Side-chain replacements in a minibinder against an alpha/beta hydrolase

The target is an alpha/beta hydrolase family protein, or possibly one domain of it. Its binding site is built from loops and parts of helices, and mixes nonpolar side chains with polar and charged ones.

Target sequence: MKIADVYKEIEIYIDNISLNGKLRIPENMECKGIILFSHGSGSSRLSNRNNFIANLLLDEGYASLLIDLLTTEEDLVYENRFDIDLLTDRLLKVTKWVRNYKHTKHLPIALFGASCGAASALNAAAYLGNKIKAVVLRSGRPDLVTYSLMYITAPTLFIVGGNDQVVVELNKRAKDQLKCHSELKIIEGASHLFTEIGKLEIVTKLSNSWFDKYLNNKVLY

Starting binder, 65 residues: VHMTPAEKVQLERLLKESMARFKASGDLTGVAQFVMRQTADSTDDERYALIFMFLDMAEDWLDAN

Backbone model:
Amino acid sequence: MKIADVYKEIEIYIDNISLNGKLRIPENMECKGIILFSHGSGSSRLSNRNNFIANLLLDEGYASLLIDLLTTEEDLVYENRFDIDLLTDRLLKVTKWVRNYKHTKHLPIALFGASCGAASALNAAAYLGNKIKAVVLRSGRPDLVTYSLMYITAPTLFIVGGNDQVVVELNKRAKDQLKCHSELKIIEGASHLFTEIGKLEIVTKLSNSWFDKYLNNKVLY
Amino acid sequence: VHMTPAEKVQLERLLKESMARFKASGDLTGVAQFVMRQTADSTDDERYALIFMFLDMAEDWLDAN
């Protein structure tokens, strides 16, 4: 897969602005799909945790796009970091770009959302329907988009640290409102950010298993 | 949510203290528990807003450092 193996910094033009991204495409193996990362507040394409996950998924044959959802100037306005409608709109437009880019346009798409970026990912999945094959959320805020939960069709995995008690409860309540297939995985000993030894690896393993189930071929119902 | 100027100052002070504790200890869960104790008399909306502002600030710090 050498000609499809593009690993680079990219710019994506949307509505007269450009957003910076980091595109990973597997080399020397068949690409199973592409994971679009919806980062949390104050984060970016440079997130150490998201890049860790993306690098491990690359070894498993998944492309990924880590994209800044805000321009540098927009990120200076603190309120924009929590503007879920703006972030959702950006994620929808990035998804459209991926579906038209020559190296990614034929790949099945899944979303990975972190913290408040999980809200934007859930909204995007509700809007895009079956164009999104799976959703994985790390320490998500699905309570911010309760109104969208009933419209999501993509199989959705919630991953939450066992020591993150408020988030555990919020994700349990959101799971009960979903109509799609969903699972909640609580990782014992993990905090909100999974900084404890081995915990982010568990997040990645659970994510990989979910993506393997829903992106690789036909959906197994 | 309406906050008086005095309430806004208290919340900002608590957020600064919480970040200082996190940077010093590395104990995200312990600091989140501290925030919960400091806001025991607050409405649930105020508590959640503060806790998640702290968690987002901590994430931003770790991503930058």
């Amino acid at each position: 897969m050498k000609i499809a193996d593009v690993y680079k910094e990219i710019e994506i033009y949307i509505d007269n602005i450009s957003l910076n991204g980091k595109l990973r495409i597997p080399e020397n193996m068949e690409c199973k799909g592409i994971i679009l990362f919806s980062h949390g507040s104050g984060s970016s394409r440079l997130s150490n945790r998201n890049n860790f996950i993306a690098n491990l998924l690359l070894d498993e044959g998944y492309a990924s796009l880590l994209i800044d959802l805000l321009t540098t100037e927009e990120d200076l306005v603190y309120e924009n970091r929590f503007d879920i409608d703006l972030l959702t709109d950006r994620l929808l437009k990035v998804t459209k770009w991926v579906r038209n880019y020559k190296h990614t346009k034929h790949l099945p798409i899944a979303l990975f959302g972190a913290s408040c970026g999980a809200a934007s990912a859930l909204n995007a999945a509700a809007y895009l329907g079956n164009k999104i094959k799976a959703v994985v959320l790390r320490s998500g805020r699905p309570d911010l988009v309760t109104y969208s939960l009933m419209y999501i069709t993509a199989p959705t995995l919630f991953i939450v640290g066992g020591n993150d008690q408020v988030v555990v409860e919020l994700n349990k309540r959101a799971k009960d409102q979903l109509k799609c297939h969903s699972e909640l995985k609580i990782i014992e000993g993990a905090s909100h950010l999974f900084t404890e030894i081995g915990k982010l690896e568990i997040v990645t393993k659970l994510s990989n298993s979910w993506f393997d189930k829903y992106l690789n071929n036909k959906v197994l119902y | 949510v309406h906050m008086t100027p005095a309430e806004k100052v208290q919340l900002e002070r608590l957020l600064k203290e919480s970040m200082a504790r996190f940077k010093a200890s590395g104990d995200l869960t312990g600091v989140a528990q501290f925030v919960m104790r400091q806001t025991a008399d607050s409405t649930d909306d105020e508590r959640y807003a503060l806790i998640f502002m702290f968690l987002d600030m901590a994430e931003d710090w770790l991503d930058a450092n």

The binder meets the site mainly through its third helix, with help from its second. Every structure and binding effect described here comes from computation, and none has been measured. Each step makes one or more replacements in the template, meaning the best design so far, and is judged against it.

We begin with F52E. The binder's F52, in the third helix, rests against the target's R141, V166, V167 and L170. Does the variant still hold onto the target as well as before? No, it is predicted to hold on far less well. No reliable bound arrangement emerges, and a likely reason is that a charged carboxylate is costly to bury among valines and leucine, even with an arginine nearby.

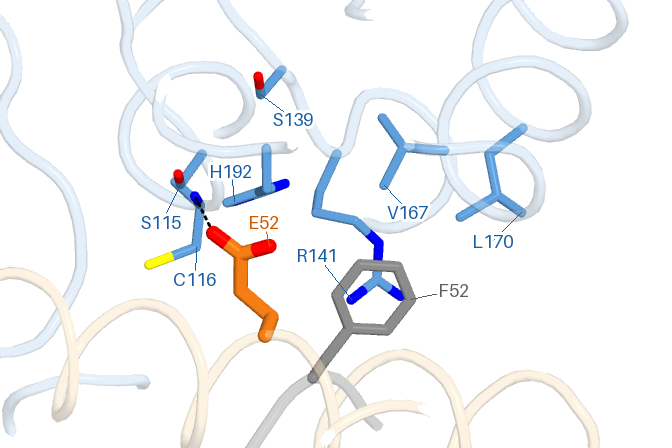
F52E near target R141, V167 and L170, with the old side chain in gray, the new one in orange and target residues in blue. The close-ups each come from a single predicted structure, whose polar contacts are dashed; the text counts only contacts that most of the models share.

F52Q exchanges the same ring, with the same contacts, for an uncharged amide. Would you call it affinity-enhancing, affinity-reducing or affinity-neutral? Affinity-reducing in the prediction, and by a wide margin. Again the binder cannot be placed with confidence. Charge is therefore unlikely to be the whole problem, since glutamine also lacks the broad nonpolar face of phenylalanine.

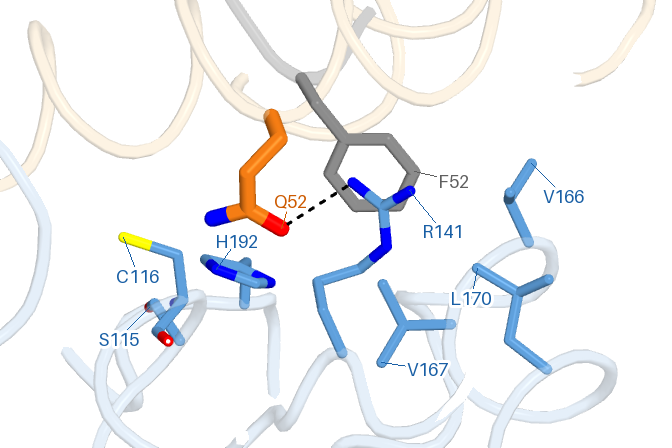
F52Q among target R141, V166, V167 and L170.

Further along the helix comes E59Y. The binder's E59 forms salt bridges with the target's R49 and R138, hydrogen bonds to S115 and lies against L193. Is tyrosine here likely to harm binding? Yes, the computed harm is large. The variant has no dependable position on the target, plausibly because a bulky neutral ring cannot stand in for a carboxylate beside arginine.

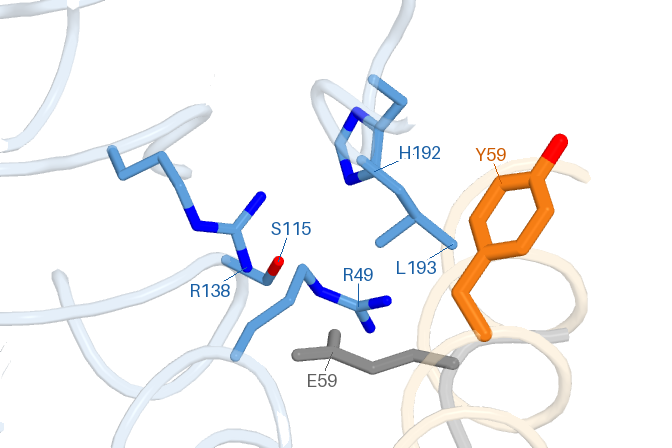
E59Y with target R49, S115, R138 and L193.

Now take T29I/E59D/D63E. Besides E59, this alters the binder's T29, which touches target N163 from the second helix, and its D63, which pairs with target R49, hydrogen bonds to S43 and contacts S47 from the third. True or false: the combination would favor binding? False; it is predicted to disfavor binding strongly, and yields no trustworthy complex. Both acids keep their charge, so their reach may matter, but the replacements cannot be judged separately.

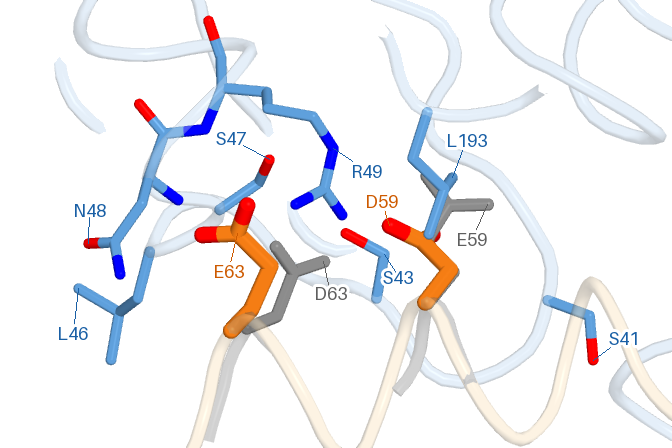
E59D and D63E, overlaid on the template's pose, near target S43, S47, R49 and L193.

F52Y adds just a hydroxyl to the ring that sits against the target's R141, V166, V167 and L170. Does this variant keep its grip? No, its modelled grip is far weaker. There is no convincing pose to inspect, but one inference is that these largely nonpolar surroundings accommodate a polar tip poorly.

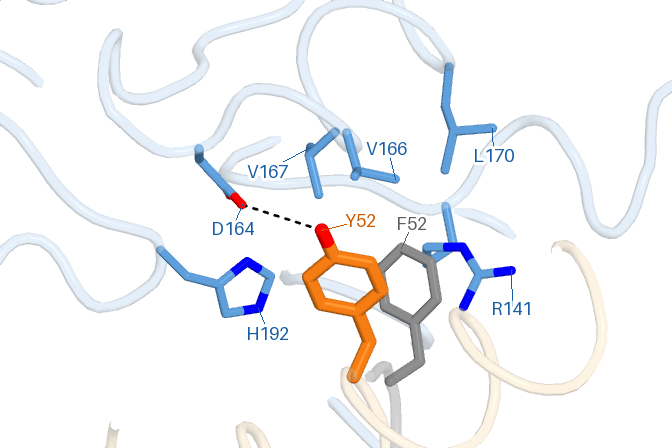
F52Y beside target R141, V166, V167 and L170.

E59W/D60S/D63W changes a cluster of acids on the third helix. The binder's E59 and D63 both pair with target R49, while its D60 pairs with R81 and touches G42. Does this enhance affinity, reduce it or leave it alone? Predicted affinity falls sharply, and the binder's placement becomes uncertain. Lost charge pairing and the bulk of tryptophan are both plausible causes, which this step cannot separate.

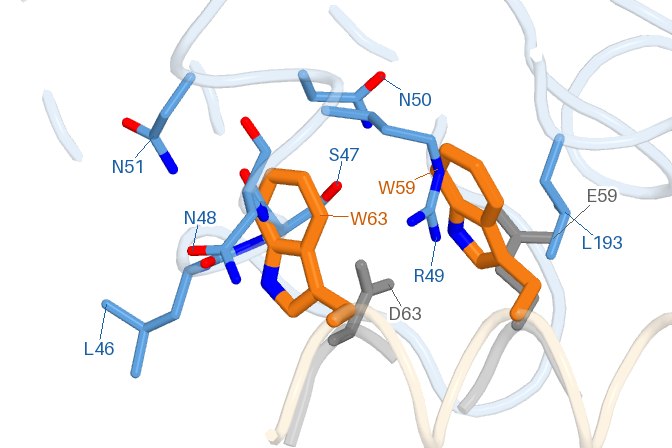
E59W and D63W, superimposed on the template's pose, with target S47, N48, R49 and L193.

The template is still the starting design when D60E lengthens the acid that meets the target's G42 and R81. Is that likely to be harmful? No, it is predicted to be beneficial. E60 has the same partners, touching G42 and forming a salt bridge with R81, so the contacts alone do not explain the gain. Perhaps the extra methylene lets the charges meet with less strain. D60E is carried forward in the new template.

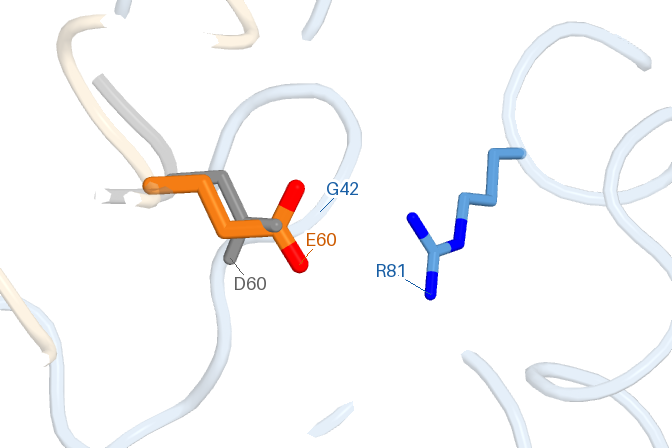
D60E with target G42 and R81.

On this template we meet F52E again, with the binder's F52 still against target R141, V166, V167 and L170. True or false: glutamate would favor binding in this background? False; computed binding is much poorer. No credible complex forms, which suggests that the change at position 60 does nothing to ease the cost of burying a charge at 52.

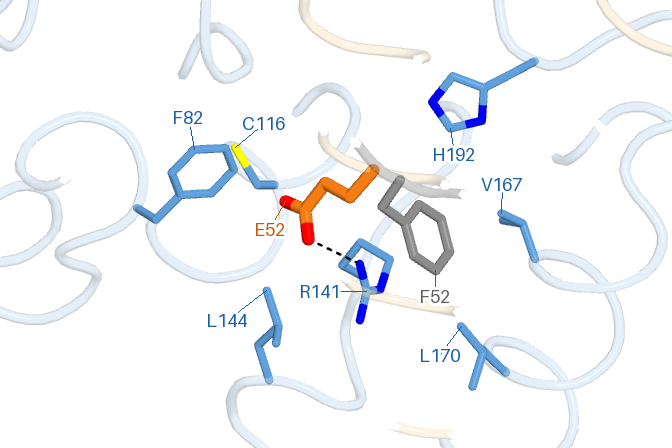
F52E amid target F82, R141, V167 and L170.

A58M enlarges a third-helix alanine that only grazes the target's L193. Does the variant hold on as well as the template? No, it is expected to hold on far less well. Its bound position is unresolved, so no new contacts can explain the result. Methionine may crowd either L193 or the binder's own helices.

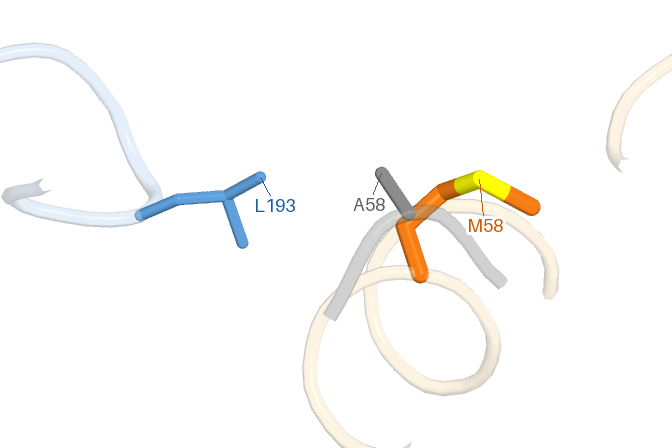
A58M next to target L193.

F52Y now returns alongside E60, again altering the ring that contacts target R141, V166, V167 and L170. How would you class its effect on affinity: enhancing, reducing or neutral? Strongly reducing, by the prediction. This time there is a pose to read. Y52 keeps R141, V167 and L170 and trades V166 for H192, while the binder's D56 gains a hydrogen bond to target S41. These contacts hardly account for so large a loss, but the hydroxyl shows no hydrogen bond to the target and may be shedding water without compensation.

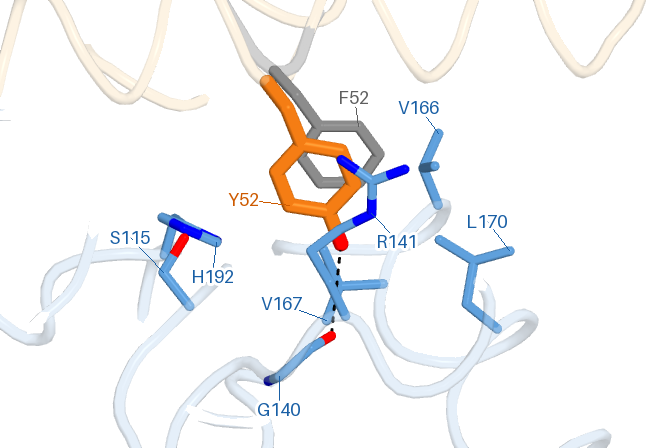
F52Y with target R141, V166, V167, L170 and H192.

L28N/F52S/E59G spans both contacting helices. The binder's L28 leans on target S191, H192 and L193, its F52 covers the patch around V167, and its E59 pairs with R49 and R138. Should we expect harm to binding? Yes, the predicted harm is severe, and no clear binding mode remains. Nonpolar packing and charge pairing are removed together, and glycine may loosen the helix, so no single replacement takes the blame.

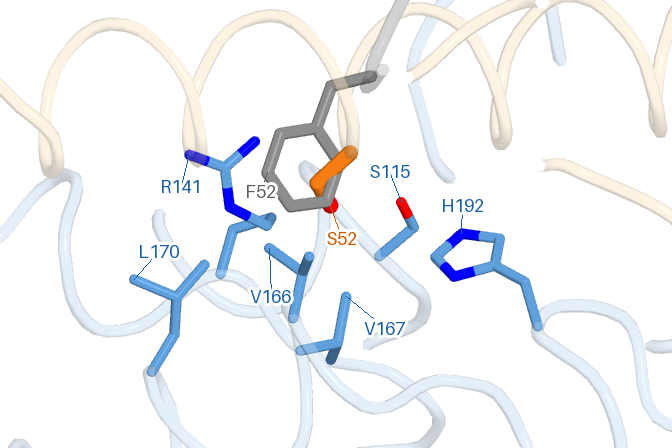
F52S near target R141, V166, V167 and L170.

E59Q keeps the shape but removes the charge of the glutamate that pairs with target R49 and R138 and touches L193. True or false: this would favor binding? False; it is predicted to disfavor it. Q59 still touches L193 and hydrogen bonds to the backbone of target S41, but the salt bridges are gone, and the binder's D63 loses its hydrogen bond to the backbone of target N48. The negative charge itself appears to be useful here.

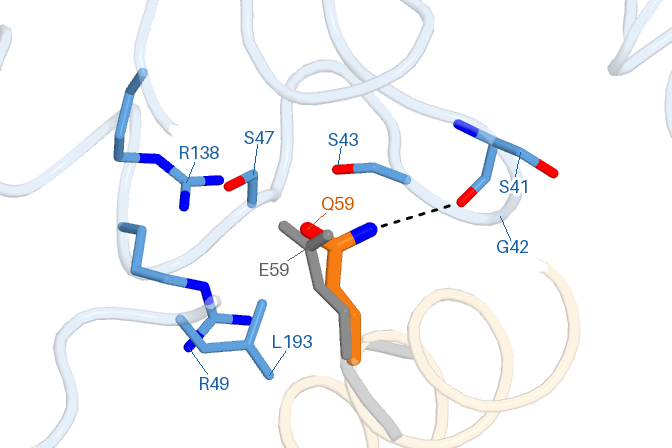
E59Q with target S41, R49, R138 and L193.

Consider L55Y, at a third-helix leucine that lies against the target's H192. Does the variant hold onto the target as well as before? Yes, and in the prediction it holds on far better. Y55 stays against H192 and adds a hydrogen bond to target D164. Elsewhere, the binder's F52 shifts from V166 to H192, its D63 rests on N48 while losing the hydrogen bond to that backbone, and its E59 gives up the salt bridge to R138. A flat aromatic ring may suit the histidine better than a branched leucine does. L55Y joins D60E in the template.

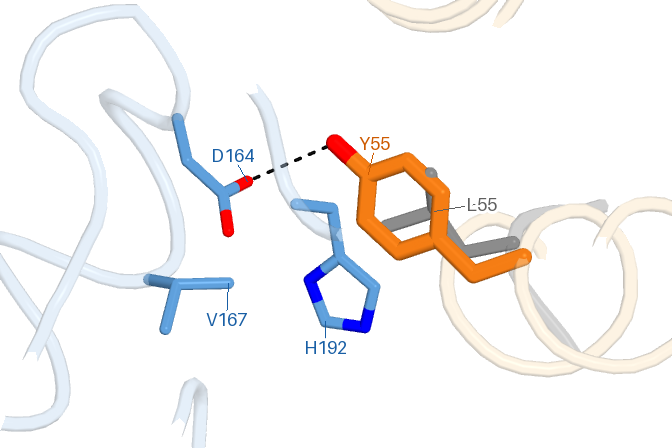
L55Y beside target D164, V167 and H192.

Y55N puts a small amide in place of the tyrosine that meets target D164 and H192. Is it affinity-enhancing, affinity-reducing or affinity-neutral? Affinity-reducing, with a large computed loss. N55 touches H192 and even hydrogen bonds to it, but no longer reaches D164. Among other shifts, the binder's F52 leaves V167 and H192 for V166. A hydrogen bond apparently cannot make up for the lost ring surface.

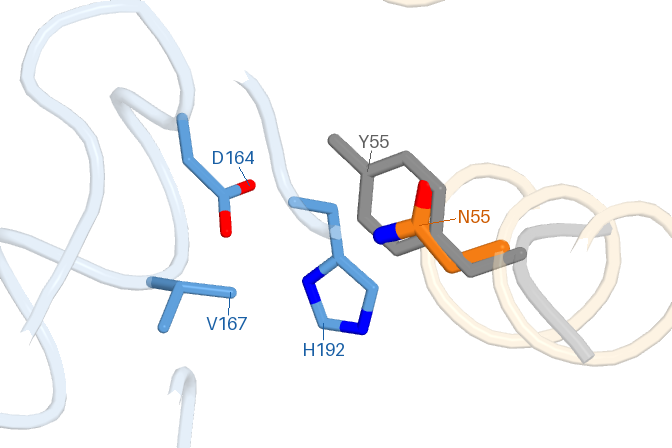
Y55N with target D164, V167 and H192.

Earlier in the third helix, A49H replaces an alanine that makes only glancing contact with target R141. Is it likely to damage binding? No, it is predicted to be about neutral. H49 settles against the target's F82, but that contact seems to bring little net benefit, and the template keeps its alanine.

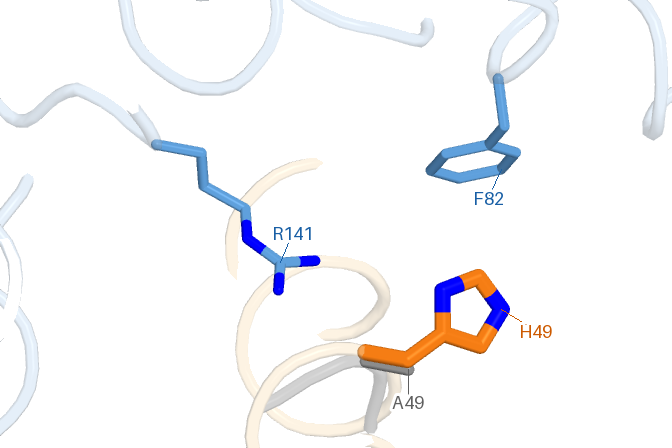
A49H near target F82 and R141.

Y55H offers a smaller ring where tyrosine hydrogen bonds to target D164 and lies on H192. True or false: relative to the template, it would favor binding? False; modelled binding is essentially unaffected. H55 stays on H192 without the bond to D164, and the binder's F52 picks up target G140. This suggests that an aromatic ring against H192 matters more than the hydrogen bond. The template retains Y55.

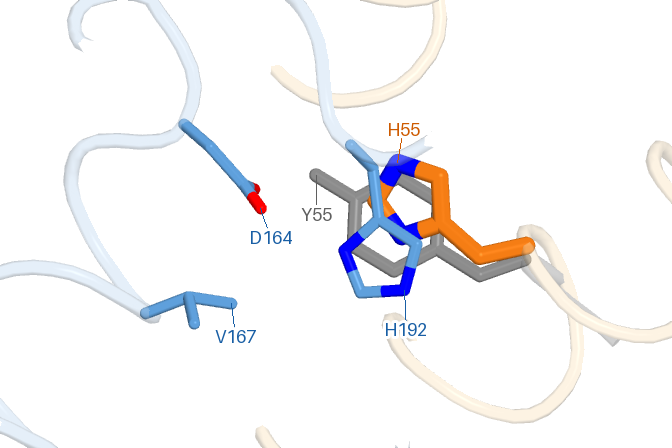
Y55H alongside target D164, V167 and H192.

E46V/A49H/I51L alters the early part of the third helix. The binder's E46 has no lasting contact with the target, while its A49 and I51 just brush R141 and V166, respectively. Does this variant hold on as well as the template? Yes, and it is predicted to hold on better. H49 now rests on target F82 and L51 on V166, V46 makes no steady contact, and the binder's F52 loses touch with L170. Since A49H alone changes little, closer nonpolar packing by L51 is a tempting explanation, but an indirect effect of V46 or a joint effect is also possible. All three replacements enter the template.

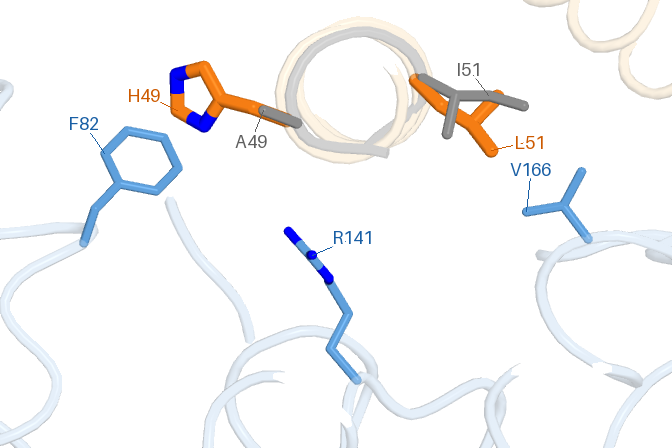
A49H and I51L with target F82, R141 and V166.

M53R puts a charge on the third helix where methionine lies against the target's Y78. Would you expect affinity to rise, fall or stay level? It stays about level in the prediction. R53 keeps the contact with Y78 and adds a hydrogen bond to it, whose value may be offset by the cost of drawing arginine away from water. The template keeps M53.

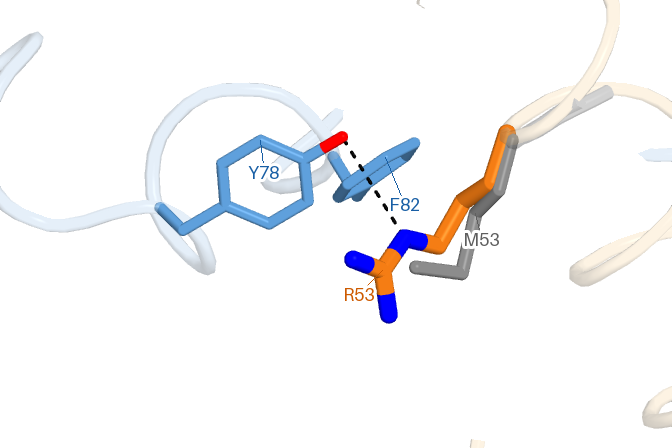
M53R beside target Y78 and F82.

The best design overall is thus E46V/A49H/I51L/L55Y/D60E, which has a confidently modelled interface and is predicted to bind far better than the starting design.

Its sequence: VHMTPAEKVQLERLLKESMARFKASGDLTGVAQFVMRQTADSTDDVRYHLLFMFYDMAEEWLDAN

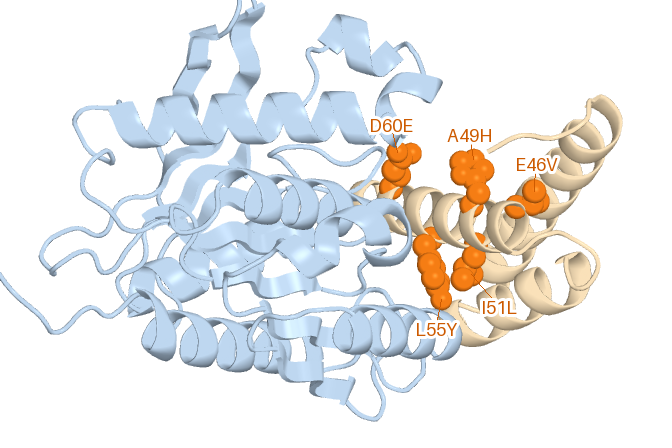
The whole final complex, with the target in pale blue, the binder in pale orange and side chains that differ from the start as orange spheres.

What, then, does this target want from a binder? The predictions favor phenylalanine at binder position 52, against the target's C116, R141, V167 and H192, and an aromatic ring at 55, either tyrosine or histidine, against H192. They also favor acids facing the target's arginines: glutamate at 59 for R49, and glutamate over aspartate at 60 for R81. The binder's D63 pairs with R49 too, though it is never changed alone.

Around this core, the binder's L28 lies on target H192 and L193, and its M36, Y48 and L51 gather around V166. Largely nonpolar side chains appear to suit these positions, though their separate contributions are untested. Positions 49 and 53 are more forgiving, accepting histidine and arginine, respectively. The predictions argue against a charge or polar group at 52, even a single hydroxyl, as well as a small amide at 55, a side chain as large as methionine at 58, and loss of the negative charge at 59.